The binder covers a largely helical, acidic surface on the ligand-binding domain-containing AsnC/Lrp transcription regulator from Bacillales. Several glutamates and an aspartate lie near a small hydrophobic patch and loops bearing histidines.

Target sequence: MEDKKIISEYCTVFNLRDLNRGTTTFILIKTEHCQALVDFCEEAEEVTDLFRISGEFNYLIKVQTASVEELAEFQDSLVHIGPSKSHICLKNILENRVLL

The binder is an antibody Fv, numbered sequentially along each chain. Its residues are marked heavy or light, and unmarked residues belong to the target.

Starting design: VH: QVQLVESGGGVVRPGRSLRLSCAASGFSIRNKKMNWVRQAPGKGLEWVAYIRKKGNEIYYRDSVKGRFTISRDDSKNTLYLQMNSLRTEDTAVYYCARNYFHIGIEPIKLAMKLVWGLGTTVTVSS VL: DIVMTQSPLSLSVTPGEPASISCRSSQSLLNKYGINLLDWYLQKPGHSPQLLIYLASYRDSGVPDRFSGSGSGTEYTLKISRVEAEDVGVYYCMQHLQAQLTFGQGTKLEIK

A model of the two together, with the target as the first chain:
Amino acid sequence: MEDKKIISEYCTVFNLRDLNRGTTTFILIKTEHCQALVDFCEEAEEVTDLFRISGEFNYLIKVQTASVEELAEFQDSLVHIGPSKSHICLKNILENRVLL
Amino acid sequence: QVQLVESGGGVVRPGRSLRLSCAASGFSIRNKKMNWVRQAPGKGLEWVAYIRKKGNEIYYRDSVKGRFTISRDDSKNTLYLQMNSLRTEDTAVYYCARNYFHIGIEPIKLAMKLVWGLGTTVTVSS
Amino acid sequence: DIVMTQSPLSLSVTPGEPASISCRSSQSLLNKYGINLLDWYLQKPGHSPQLLIYLASYRDSGVPDRFSGSGSGTEYTLKISRVEAEDVGVYYCMQHLQAQLTFGQGTKLEIK
């Protein structure tokens, strides 16, 4: 019973290109409509992470989509929120380092 | 082009089973909130089932609990509804529907729009 | 479950005249931000439902301005200022405060 509380997650790592499962994209957004972006990202299950950041842009969205078409649809859902820049992840070298 | 196409409807006797399919194109159903909604002849829209990827939340209307099972196969980009122990009151057109969340233009707020499939007809009769 | 009740269930309207459809919910549809999670759909004969009004009062893209929505909390109204022949169909209010969507019974609009 107590061992369930110590280790509760099994993590399976796949090469997304080999599985044709899509891409991870990092989207930088500059917006005055902060609550709208947060509300949207909470509902959009393709969003894995949302960060408030400093600098020119005030938010960073990590999104996982199955295709370029799906990424485009995601971006269209936000088109009026503010200027954005999207950076498609080409290779995952180190991610989610877990300390047990 | 985003599209949802249902299939698997037909005419069956009470007590039998059918499996409905909803094939998506132009987007991946992975991480999307999906629904089945039905409409009996001459009647209104009736929500049937919902599936969410995150947290694996699944909900059914009371009248179908234990008889219907919603599922998804992300590798085939397809939503399913397994319908067991069919009754005459299950006769309806069945629609697949996706919750499409977006930021509205005026006002700039979270909005939701259902994206509907074409429908498939299920007839349960003696 | 949130019960949605529409009235009237049927309307017969002369072209050019106004129409009004009400929708009542068994509990408030306001979310924690004070936003009404109530939408209006039109199902034209032989078609899938299409969105008219979202969040109680906002027209979807391409919806004519003769359609307007109002209300808050538990009572909502859809108005058509001048009914046209293309407006024939069944109108539904729908709540999405919960994942378990519920619809009103529908209001069938016909032309006299």

All structures and outcomes here are predicted by a model, and no binding has been measured. Each candidate is compared with the baseline, the best design so far.

## Candidate 1

Problem: What does heavy R52T + heavy I108N, in CDR-H2 and CDR-H3, do?

Solution: It underperforms in silico. In the baseline, heavy R52 forms a salt bridge with E45 and heavy I108 rests against H33. The candidate cannot be placed reliably on the target. Losing either the charge or the hydrophobic contact could be responsible.

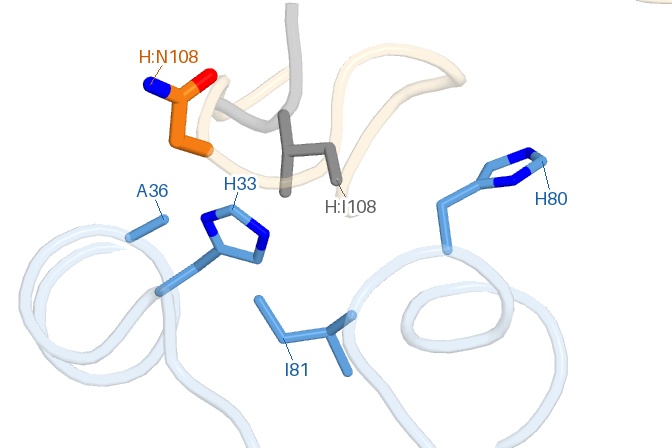
Heavy I108N with H33, A36, H80 and I81, the old side chain in gray, the new in orange and target residues in blue. Throughout, dashed lines are the polar contacts of just the one model drawn; a bond that most other predictions lack is treated as absent in the text.

## Candidate 2

Problem: How does heavy K33L, in CDR-H1, fare?

Solution: Predicted binding is weaker. The lysine pairs with E43, which uncharged leucine cannot do. The missing salt bridge is a likely cause, although the new binding geometry is uncertain.

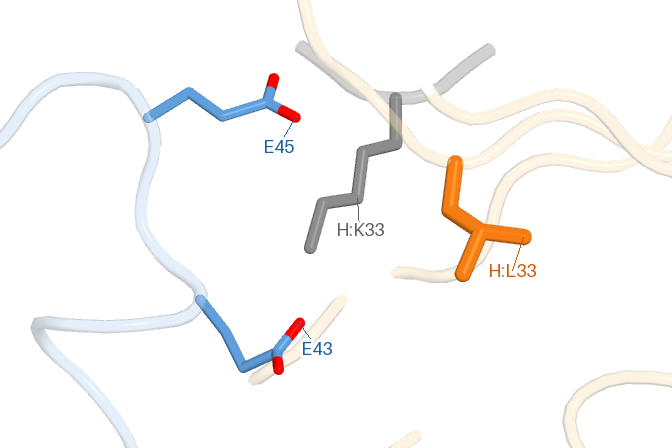
Heavy K33L with E43 and E45.

## Candidate 3

Problem: What follows from light Y33R, in CDR-L1?

Solution: A large predicted gain makes this the new baseline. Tyrosine only grazes Q35 and D39, whereas arginine lies against Q35 and forms a salt bridge with D39. Its long, positive side chain probably suits this acidic spot. Elsewhere, heavy F27 meets E73, heavy R30 approaches the similarly charged R21, and heavy Y100 loses its hydrogen bond to S77.

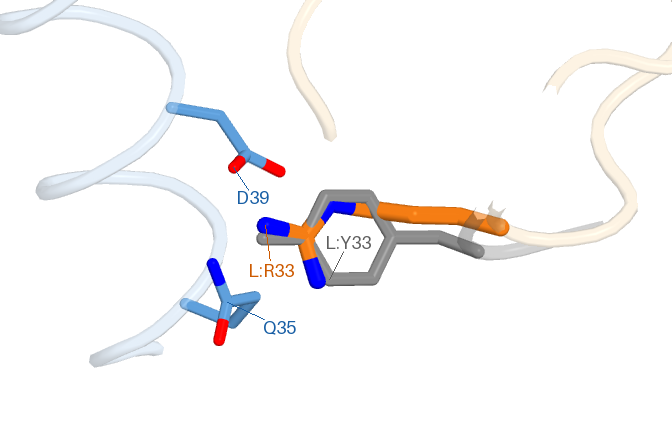
Light Y33R with Q35 and D39.

## Candidate 4

Problem: Does heavy I103L, in CDR-H3, make a difference?

Solution: Predicted binding is about the same, so isoleucine stays. Both isomers touch A36, F40 and I81. Leucine gives up packing against L78 and H80 and a backbone hydrogen bond with S77, but gains a backbone hydrogen bond to H80. Covering most of the hydrophobic patch may be enough.

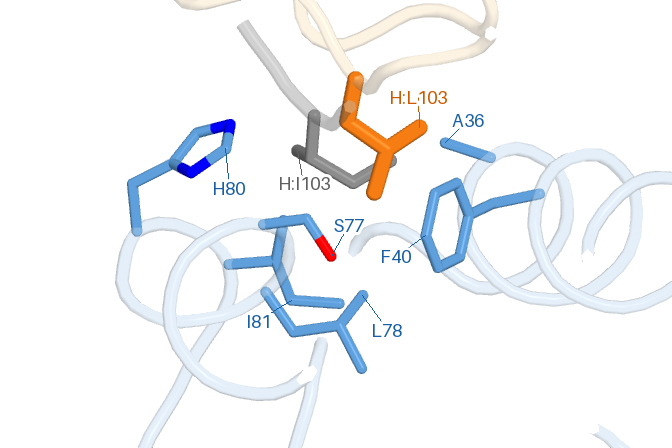
Heavy I103L with A36, F40, S77, L78, H80 and I81.

## Candidate 5

Problem: What happens with heavy Y100T, also in CDR-H3?

Solution: It is a far poorer predicted binder, with no dependable placement. The tyrosine lies against S77, and the much shorter threonine may be unable to reach that helix.

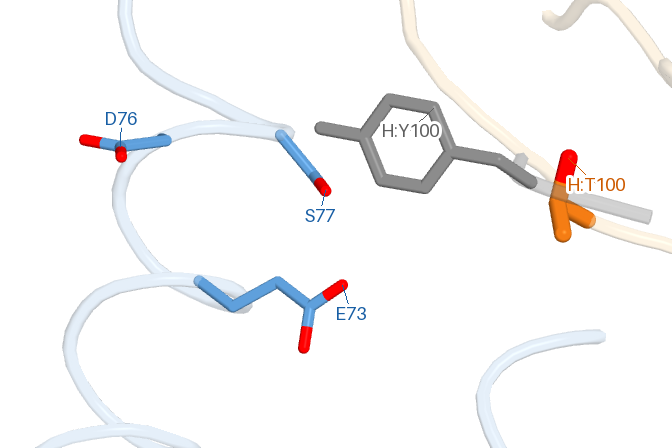
Heavy Y100T with E73, D76 and S77.

## Candidate 6

Problem: How does heavy I108L compare?

Solution: It roughly ties in silico and is not kept. Leucine sits against H33 and H80 just as isoleucine does, suggesting that branching matters little here.

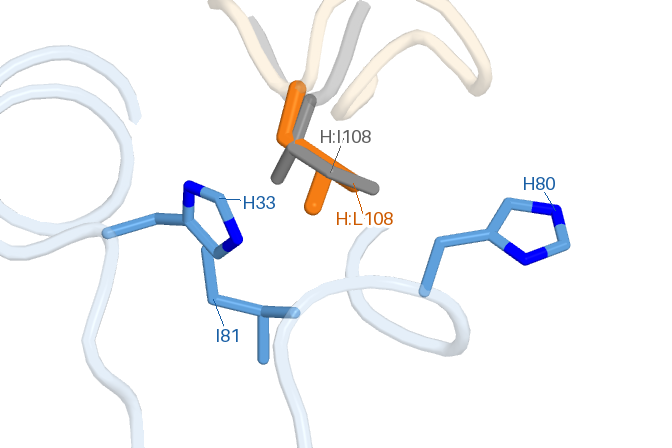
Heavy I108L with H33, H80 and I81.

## Candidate 7

Problem: What would you expect from heavy S28G, in CDR-H1?

Solution: The prediction hardly moves, and serine stays. Its hydrogen bond and packing with E70 dwindle to a faint touch with glycine, so that interaction appears dispensable.

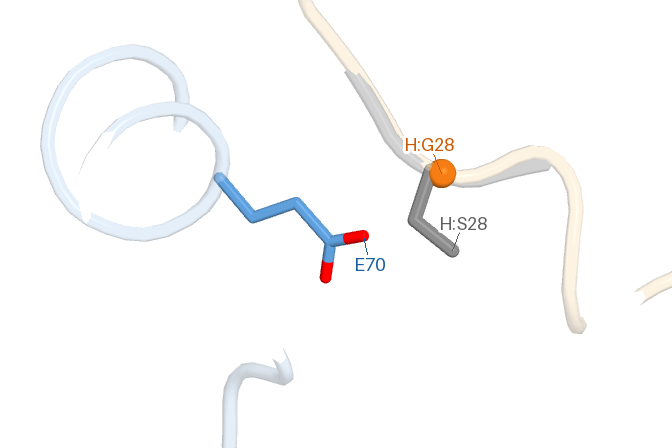
Heavy S28G with E70.

## Candidate 8

Problem: Where does heavy N31Q + heavy F101Y, in CDR-H1 and CDR-H3, rank?

Solution: It is about level in silico, and neither replacement is kept. The longer glutamine trades contact with E45 for E46 and hydrogen bonds to the backbone of Q64. Tyrosine keeps the ring's contact with E43 and adds F40. Meanwhile heavy S28 lets go of E70 and heavy F27 of E73, so gains and losses may cancel.

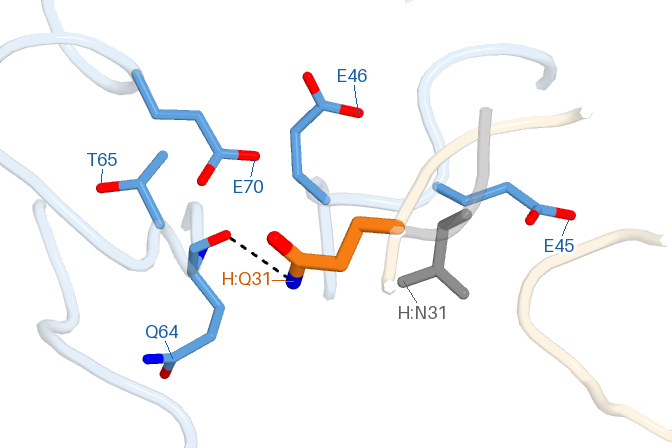
Heavy N31Q with E45, E46 and Q64.

## Candidate 9

Problem: What does heavy H102F + heavy L110D, both in CDR-H3, bring?

Solution: The predicted loss is large, and no reliable complex emerges. In the baseline, heavy H102 touches S77, and heavy L110 lies against D39 and F40. Aspartate would put a negative charge beside an acid and an aromatic ring, a plausible penalty, but replacing polar histidine with phenylalanine could also contribute.

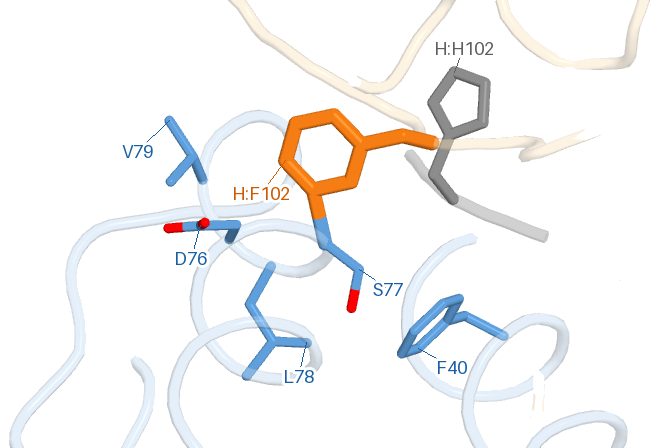
Heavy H102F with F40, D76, S77 and L78.

## Candidate 10

Problem: How does heavy L110I perform?

Solution: It underperforms in silico. Isoleucine retains D39 and F40 and adds E43, while heavy F27 leaves E73. These contacts do not readily explain the loss.

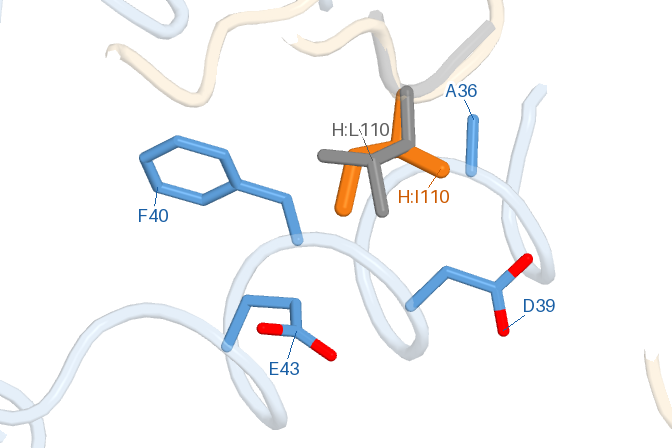
Heavy L110I with A36, D39, F40 and E43.

## Candidate 11

Problem: What is the effect of heavy I108Y?

Solution: Predicted binding is essentially unchanged, and the baseline stands. Tyrosine meets the same H33 and H80 as isoleucine, although heavy I103 loses touch with L78. There seems to be room for a ring, with no net reward.

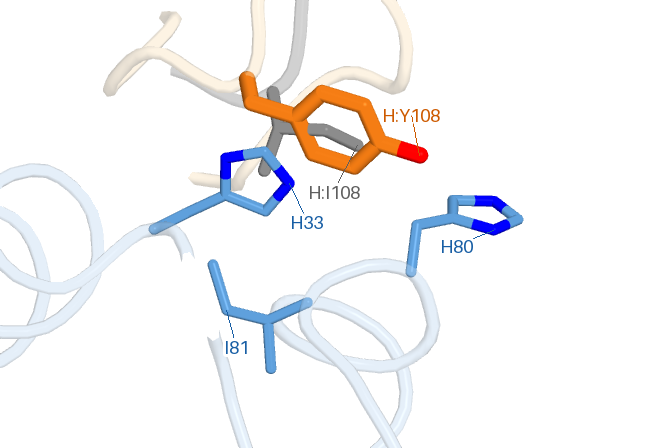
Heavy I108Y with H33, H80 and I81.

## Candidate 12

Problem: How does heavy K33I + heavy Y100R turn out?

Solution: It roughly matches the baseline in silico and is set aside. Isoleucine gives up the lysine's salt bridge to E43 and finds no lasting partner. Where tyrosine only leans on S77, arginine hydrogen bonds to it and engages E73 through a salt bridge and a hydrogen bond to its backbone. Heavy R52 also picks up E43. These new bonds may offset the lost one, but neither replacement is tested alone.

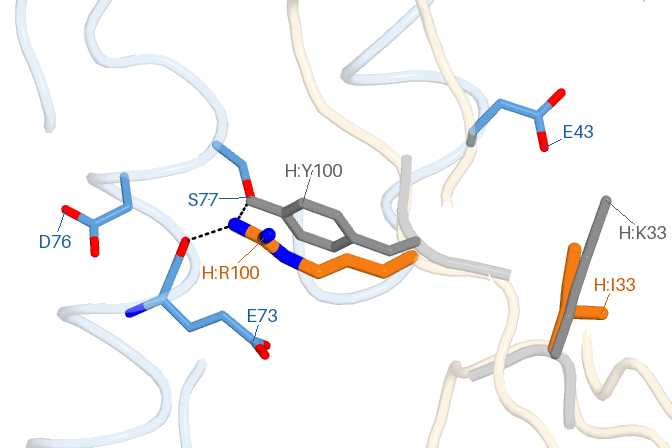
Heavy K33I + heavy Y100R with E43, E73, D76 and S77.

## Candidate 13

Problem: What comes of heavy K32Y, in CDR-H1?

Solution: Predicted binding is much weaker. The lysine forms a salt bridge with E46, and with tyrosine the model settles on no trustworthy arrangement. A bulky neutral ring is probably a poor substitute for that flexible positive charge.

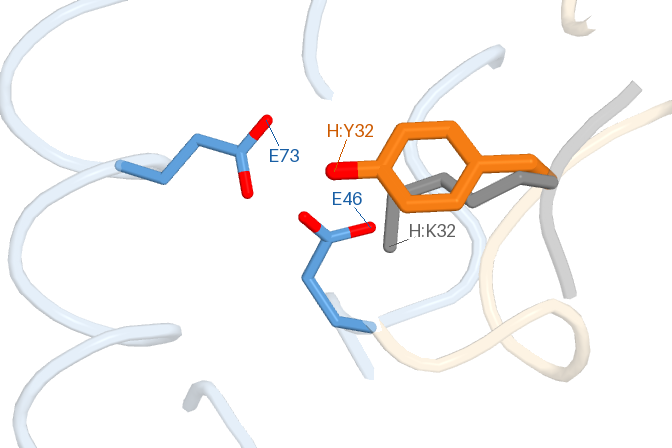
Heavy K32Y with E46 and E73.

## Candidate 14

Problem: Does heavy R30Y, in the same loop, shift the result?

Solution: There is no clear predicted change, so arginine remains. Tyrosine packs against R21 where two positive charges otherwise sit close together. That looks more comfortable, but the original repulsion may cost little.

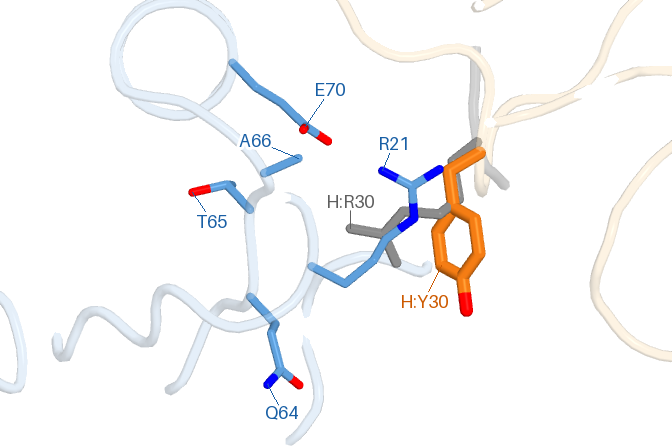
Heavy R30Y with R21, Q64, A66 and E70.

## Candidate 15

Problem: What does heavy G104A, in CDR-H3, do?

Solution: It outperforms in silico and joins the baseline. Glycine and alanine both merely brush H80, so contacts do not account for the gain. Alanine may restrict the backbone and steady the loop next to heavy I103.

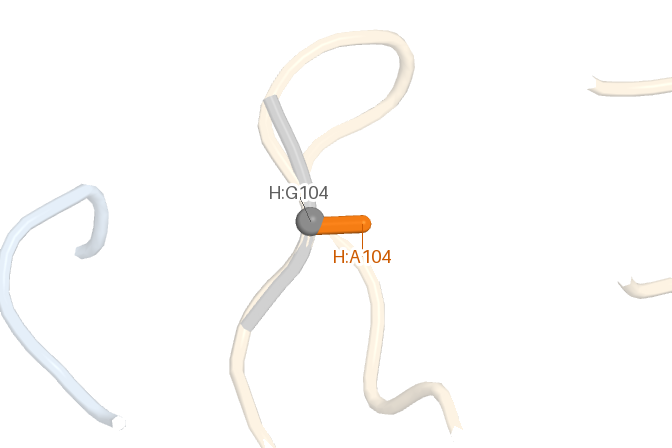
Heavy G104A, with no target residue near enough to be drawn.

## Candidate 16

Problem: How does heavy I108L fare on this updated baseline?

Solution: It is again neutral in silico and is not kept. Leucine preserves the contacts with H33 and H80, while heavy I103 slips away from H80 at no evident cost.

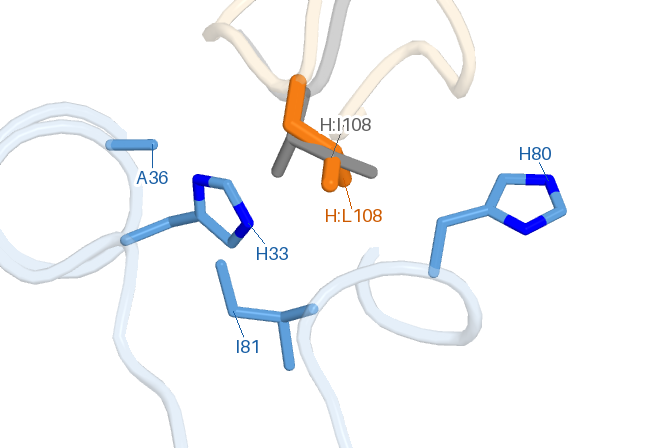
Heavy I108L with H33, A36, H80 and I81.

## Candidate 17

Problem: What follows from heavy K53S + heavy I105E, in CDR-H2 and CDR-H3?

Solution: The pair gives a better predicted binder, and both replacements are kept. Serine exchanges the lysine's packing and salt bridge with E45 for a hydrogen bond, while glutamate lies against H80 as isoleucine does. Heavy R52 also pairs with E45, so a second positive charge may be unnecessary, and glutamate may suit the polar histidine. Neither replacement can be credited alone.

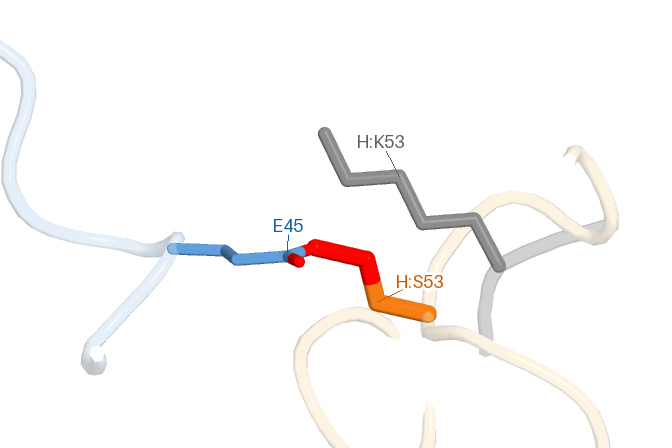
Heavy K53S with E45.

## What the target wants

The best design carries light Y33R + heavy G104A + heavy K53S + heavy I105E, and its predicted binding is far stronger than that of the start.

Final design: VH: QVQLVESGGGVVRPGRSLRLSCAASGFSIRNKKMNWVRQAPGKGLEWVAYIRSKGNEIYYRDSVKGRFTISRDDSKNTLYLQMNSLRTEDTAVYYCARNYFHIAEEPIKLAMKLVWGLGTTVTVSS VL: DIVMTQSPLSLSVTPGEPASISCRSSQSLLNKRGINLLDWYLQKPGHSPQLLIYLASYRDSGVPDRFSGSGSGTEYTLKISRVEAEDVGVYYCMQHLQAQLTFGQGTKLEIK

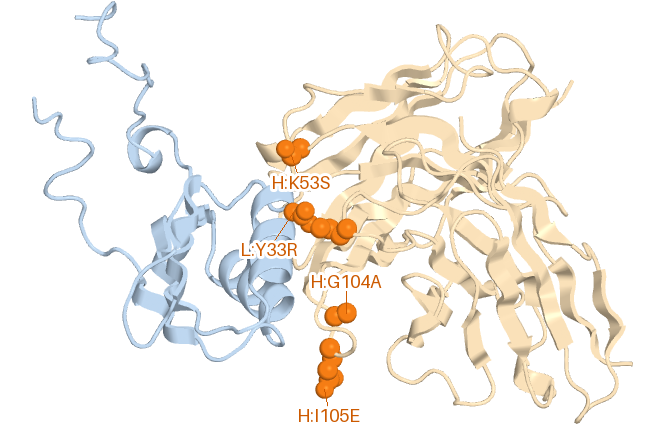
The final complex, with the target pale blue, the binder pale orange and side chains that differ from the start as orange spheres.

The predictions favor positive side chains placed opposite the target's acids: light R33 at D39, heavy K32 at E46, heavy K33 at E43 and heavy R52 at E45. Heavy R98 also pairs with E73, though it is never varied. They favor hydrophobic cover around F40, from isoleucine or leucine at heavy 103 and leucine at heavy 110, and a long side chain at heavy 100 that reaches S77.

Alanine is preferred to glycine at heavy 104, and serine at heavy 53 is favored together with glutamate at heavy 105. Heavy 108 accepts aliphatic or aromatic side chains beside the histidines, and heavy 28 and heavy 30 tolerate the replacements tried.

The predictions argue against removing the charge at heavy 32 or heavy 33 without compensation, shortening heavy 100 to threonine, or putting isoleucine at heavy 110. They also disfavor heavy R52T + heavy I108N and heavy H102F + heavy L110D, each judged only as a pair.